Biochemist: How does a small protein grip a surface that mixes lysines, hydrophobic side chains and an exposed strand edge?

Structural biologist: That is the problem on this metazoan Fe2OG dioxygenase domain-containing protein. All structures and outcomes here are computed, not measured.

Biochemist: The target is: MDWESYECPPTIYYVPNFITLEEESEILQAVDKTPKPRWTQLSNRRLINYGGIPHSKGMIAEDIPSWLNQYVACINQLQLYENGIQANHVLINEYLPCQGIMPHLDGPLFYPTIATISCGSHTILEYYDQVESNTSDSSSLLVRQHKTKILLEPRSLLVVKNDMYHKYLHSIAELESDVIDDDVANLPLLTNVNIGDVLPRTKRISLTIRHVPKTSKMKIKIV

The starting minibinder, our first reference, is: MEKYSSNRFRLFLSLKSRKGIVVEVDDIESDFSDPEDLVELVVEYLSYKLGDEFIVVAYEVEE

Computed backbone of the complex, before any changes:
Amino acid sequence: MDWESYECPPTIYYVPNFITLEEESEILQAVDKTPKPRWTQLSNRRLINYGGIPHSKGMIAEDIPSWLNQYVACINQLQLYENGIQANHVLINEYLPCQGIMPHLDGPLFYPTIATISCGSHTILEYYDQVESNTSDSSSLLVRQHKTKILLEPRSLLVVKNDMYHKYLHSIAELESDVIDDDVANLPLLTNVNIGDVLPRTKRISLTIRHVPKTSKMKIKIV
Amino acid sequence: MEKYSSNRFRLFLSLKSRKGIVVEVDDIESDFSDPEDLVELVVEYLSYKLGDEFIVVAYEVEE
Repeated sequence: MDWESYECPPTIYYVPNFITLEEESEILQAVDKTPKPRWTQLSNRRLINYGGIPHSKGMIAEDIPSWLNQYVACINQLQLYENGIQANHVLINEYLPCQGIMPHLDGPLFYPTIATISCGSHTILEYYDQVESNTSDSSSLLVRQHKTKILLEPRSLLVVKNDMYHKYLHSIAELESDVIDDDVANLPLLTNVNIGDVLPRTKRISLTIRHVPKTSKMKIKIV
Repeated sequence: MEKYSSNRFRLFLSLKSRKGIVVEVDDIESDFSDPEDLVELVVEYLSYKLGDEFIVVAYEVEE
């Protein structure tokens, strides 16, 4: 794959229509059939961990179901990691309109290359630089400066590496719709989106595929 | 360094939430130098999986 043609900005890569309409439909159906106890409900989204639950003492490894593991295999075939590394974790997020996630980093438990497949609705992923304040009143203060926006279309792949993984906070604002402006870095890769467009949100499902280096295998039985 | 024999040991946990449970962990394929790290990991895993907040009452390690 010619990754240079998908770069927007460094070190983010955006691939439109990475999965087919049929694949998207199958993902949405499988997610919709997932029993409620598998979900973790948060104030502004709900989520599912597959492959295990990341933990500083090591992730207890679990098998990923076959319907999902086919997409993990697709990501592994892209060779986004160092030699011999394969993804072993999938975070599924569900966002309804007006839902989002506050600015954050994904943190140190993951290999610093992640891949996200988007299904259902579009969204706007916003990136912020944490820079020291230019005031000299006291010790340095970290402030957020908006860096860029990425429009995540249904069926797209987003790959985030290196500095965009480590340094820049990312978020999804709690909006019902998105107004497209010239801060959207991946506009050249989009065919049916123009500056000034207003895109209403619906339900979004994302699959964030990652490698967790520190894992454990064990058998746990309630006696 | 304590002899925490290879990855072949058994852990029994007595946990409490709304009711008490006993958990057996075996076939551990990882390197834990401190059994309390293993206990912490398993308790948080089970709390997540079962949708509850478990407190460790006791644990016993067998090789």

Where do they meet?

Structural biologist: The binder's second strand pairs with the target's C-terminal strand, around K219 to V223. Its helix lies across target I53, H55, K57 and I60.

Biochemist: Are V22I, E44D and G51K together favourable for binding?

Structural biologist: Yes, predicted favourable, so this becomes the reference. Loop residue K51 hydrogen-bonds to the backbone of target P37 and W39, which glycine never engages. I22 keeps its hold on target V223, and D44 on target H55. The lysine's reach plausibly helps, though it isn't tested alone.

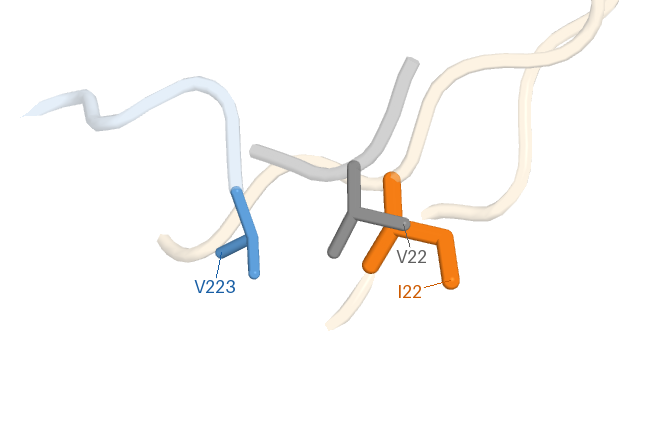
V22I beside target V223, with the old side chain gray, the new one orange and the target blue. Throughout, dashed lines are the polar contacts of just the one model drawn; the text follows the consensus of the predictions, so the two can differ.

Biochemist: Do E24T, L38I and L46F compromise recognition?

Structural biologist: Yes, severely in the prediction. Strand residue 24 loses its backbone hydrogen bond and salt bridge to target K221, and binder D26 unpairs from target K219. In the helix, I38 leaves target M218, although F46 reaches target I222. The loosened strand pairing probably matters.

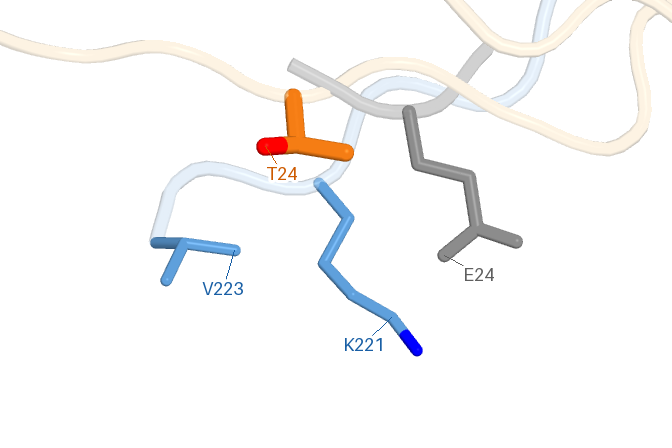
E24T with target K221 and V223.

Biochemist: With D26T, S30T and V56D, does the binder hold on differently?

Structural biologist: It is predicted to hold better, and becomes the reference. T26 keeps the backbone bond to target K219, loop residue T30 still hydrogen-bonds to target S216, and D56 makes no lasting contact. Threonine suits strands, which may help, but the contacts don't clearly explain the gain.

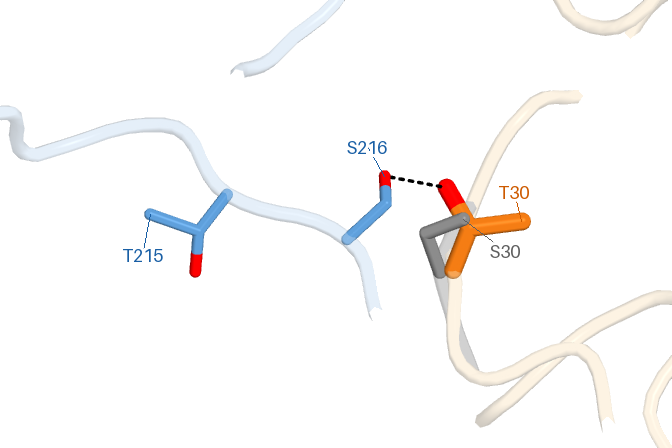
S30T with target T215 and S216.

Biochemist: How does affinity change with K3P, Y4F and L13I?

Structural biologist: Predicted affinity rises, and we carry these forward too. None of these positions steadily touches the target, before or after. Binder L38 regains target M218 while T30 loses its bond to target S216, so any benefit seems indirect.

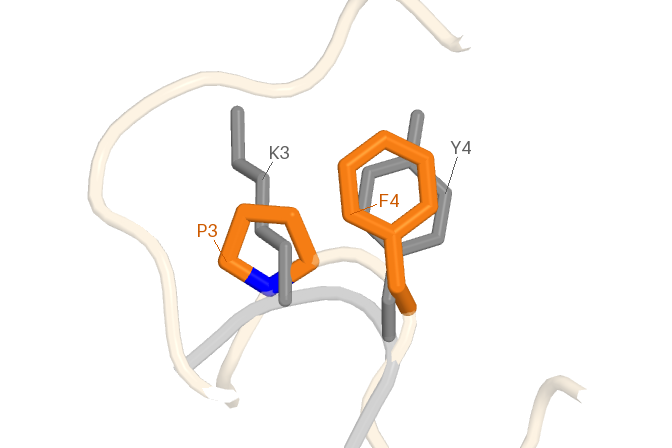
K3P and Y4F, with no target residue close enough to draw.

Biochemist: Is binding enhanced by I22V, E29K and L41M?

Structural biologist: No, predicted binding is diminished. V22 and K29 preserve their backbone bonds, but helix residue 41 trades target H55 for G58. Loop residue K29 also puts positive charge beside target K217, which could be unwelcome.

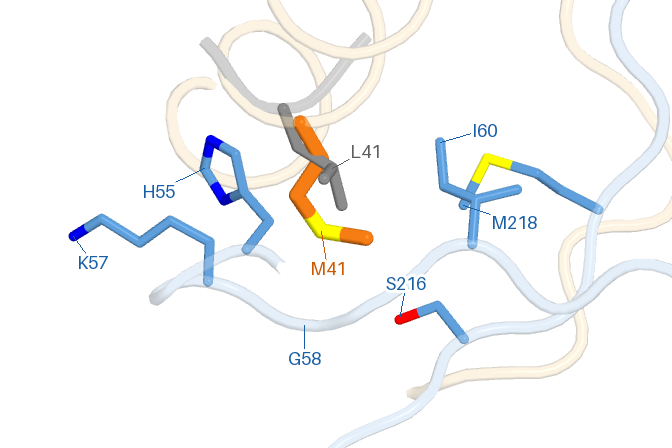
L41M among target H55, K57, G58, I60, S216 and M218.

Biochemist: Would a candidate with S33T, F54W and E60R beat the reference?

Structural biologist: Probably not; it is predicted to fall far short. These positions stay off the interface, yet binder D27 loses its salt bridge to target K219, and E29 stops packing against target K217. Why these mutations disturb that loop is unclear.

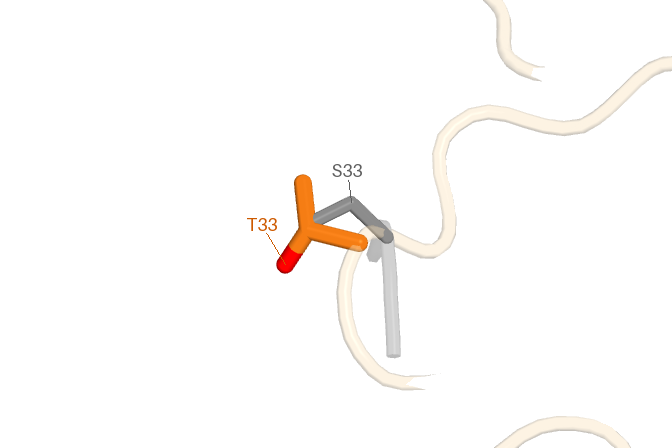
S33T, with no target residue near enough to show.

Biochemist: Are F9I, E24L and E36D favourable?

Structural biologist: No, strongly unfavourable in the model. Positions 9 and 36 have no steady target contact either way. L24 loses the backbone bond to target K221 and only grazes I222, while binder I22 lets go of target V223. That end of the pairing appears to peel away.

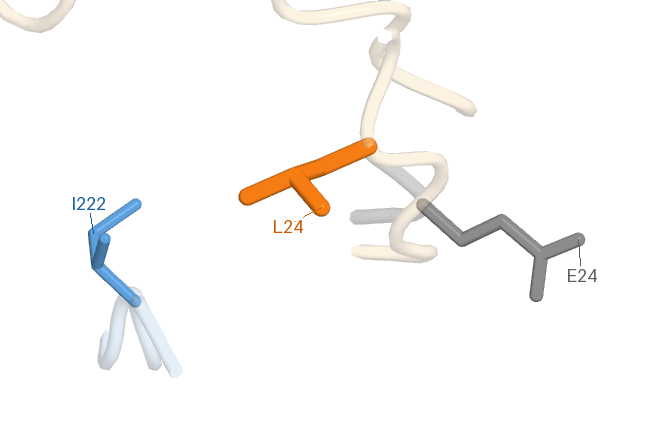
E24L near target I222, with the old binder overlaid on the new pose.

Biochemist: Does recognition suffer with L15F, E24L and S33T?

Structural biologist: Yes, predicted recognition suffers badly. Positions 15 and 33 remain out of contact, L24 leaves the target, and binder I22 again unpairs. Both leucine and threonine at 24 accompany loss of the bond to target K221. I infer that glutamate helps align the strand beside that lysine, though other mutations always come along.

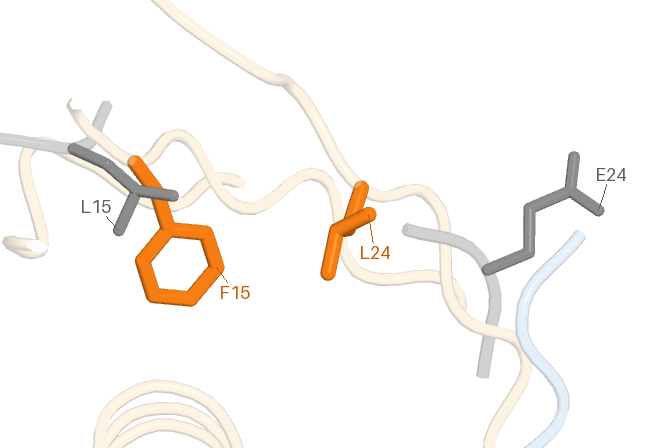
E24L and L15F, with the old binder overlaid on the new pose and no target residue close enough to draw.

Biochemist: Do I28E, T30D and Y45N alter the grip?

Structural biologist: The modelled grip is much weaker. Helix residue Y45 spans target I53, I60 and I220 and hydrogen-bonds to E62; the small asparagine reaches only I60. In the loop, E28 takes over binder E29's backbone bond to target K217, and D30 sits clear. Losing the aromatic ring is probably costly.

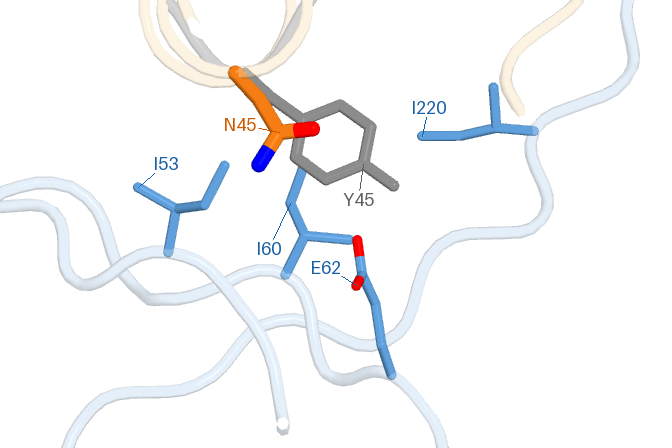
Y45N with target I53, I60, E62 and I220.

Biochemist: What happens to affinity with V25Y, L41S and K49L?

Structural biologist: Predicted affinity falls sharply. Strand residue Y25 retains valine's contacts with target M218 and I220. S41 hydrogen-bonds to target H55 and G58 but stops packing against H55 and K57, while L49 forfeits the salt bridge to target E62. The new polar contacts apparently cannot compensate.

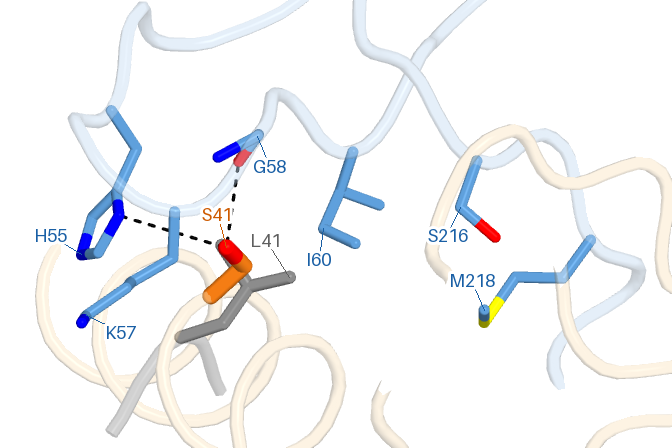
L41S among target H55, K57, G58, I60, S216 and M218.

Biochemist: Do I22V, D37E and K51G enhance binding?

Structural biologist: No, computed binding declines. V22 still pairs with target V223, and helix residue E37 keeps the salt bridge to target K57. Glycine at 51 gives up the bonds to target P37 and W39, again suggesting that the lysine contributes.

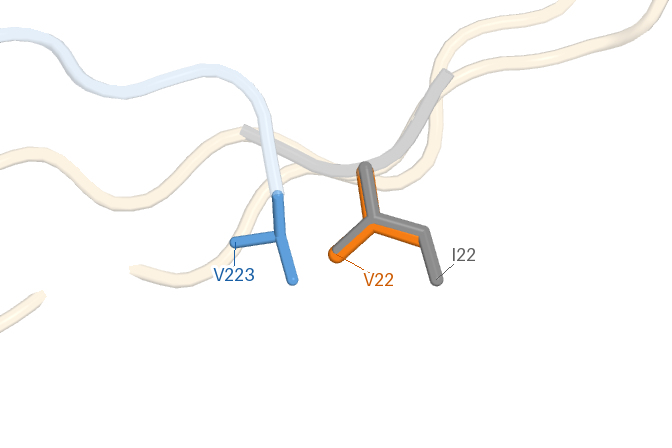
I22V beside target V223.

Biochemist: Would D37E, L41M and D44I outperform the reference?

Structural biologist: Probably not; the prediction is worse. This time E37 loses target K57, though binder E40 picks up that salt bridge. M41 again leaves target H55, and I44 touches that histidine but cannot replace aspartate's hydrogen bond. Extra hydrophobic bulk seems a poor trade here.

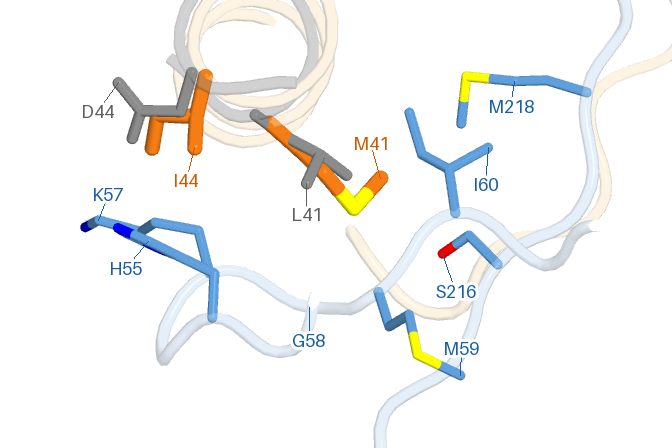
L41M and D44I with target H55, K57, G58, M59, I60, S216 and M218.

Biochemist: Are T30A, D37I and K51L favourable changes?

Structural biologist: No, they are predicted to be very unfavourable. The binder has no reliable placement, so I can't describe new contacts. Chemically, isoleucine cannot form a salt bridge with target K57, and leucine's side chain cannot hydrogen-bond to target P37 or W39. The old T30 only brushes the target.

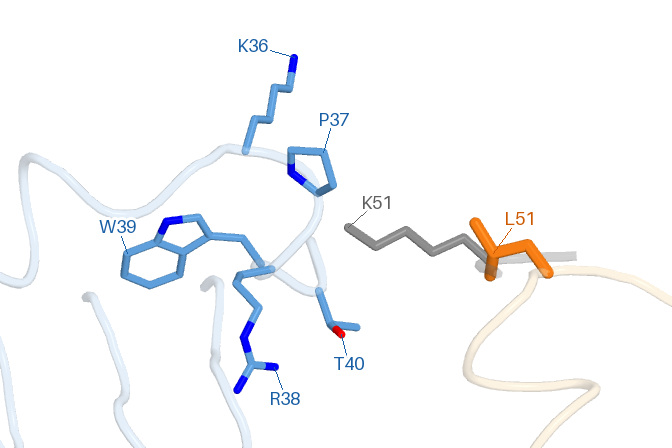
K51L with target K36, P37, R38, W39 and T40.

Biochemist: Do L41V, Y48M and K49H compromise recognition?

Structural biologist: Yes, greatly, as modelled. V41 keeps leucine's partners. M48 still touches target I53 but loses tyrosine's hydrogen bonds to target T40 and N49. H49 hydrogen-bonds to target E62 in place of the salt bridge. The helix end seems to need its original polar groups.

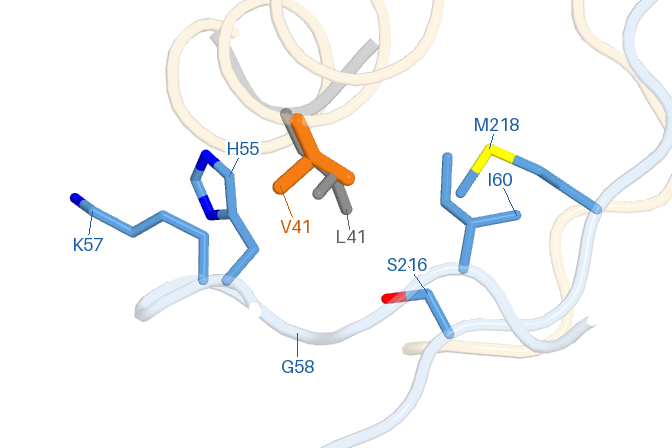
L41V among target H55, K57, G58, I60, S216 and M218.

Biochemist: Does the hold change with D31E, D37Y and Y48T?

Structural biologist: Yes, the predicted hold is far weaker. E31 loses a faint loop contact with target K214. Y37 packs against target K57 and bonds to its backbone, without a salt bridge. T48 barely reaches target I53 and, like methionine, misses T40 and N49, pointing again to tyrosine's length and hydroxyl.

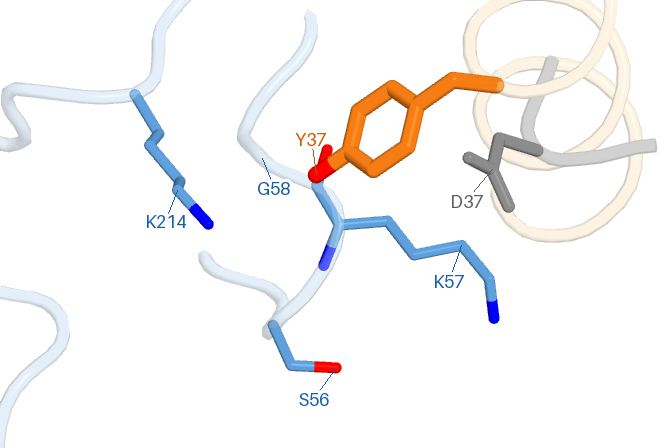
D37Y with target S56, K57, G58 and K214.

Biochemist: Which design is best overall?

Structural biologist: The fourth candidate, carrying V22I, E44D, G51K, D26T, S30T, V56D, K3P, Y4F and L13I. It is predicted to bind far better than the start, with a confidently modelled interface.

Its sequence is: MEPFSSNRFRLFISLKSRKGIIVEVTDIETDFSDPEDLVELVVDYLSYKLKDEFIDVAYEVEE

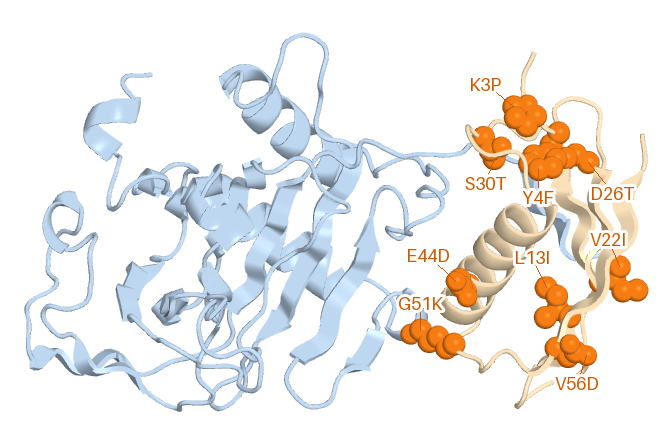
The final complex, with the target pale blue, the binder pale orange and side chains differing from the start as orange spheres.

Biochemist: So what does this target want?

Structural biologist: The predictions favor backbone pairing from binder I22, E24, T26 and E29 to target V223, K221, K219 and K217, with hydrophobic V25, L38 and L46 covering target M218 and I220. They favor acidic binder D27 and D37 against target K219 and K57, and leucine at 41 with a hydrogen-bonding acid at 44 beside target H55. Binder Y45 and Y48 supply both packing and hydrogen bonds, while K49 reaches target E62 and K51 the target backbone.

Since mutations come in groups, individual roles remain inferences. Still, the predictions argue against replacing binder E24 or either tyrosine, against swapping those charged anchors for hydrophobic residues, and against assuming that positions away from the interface are free to change.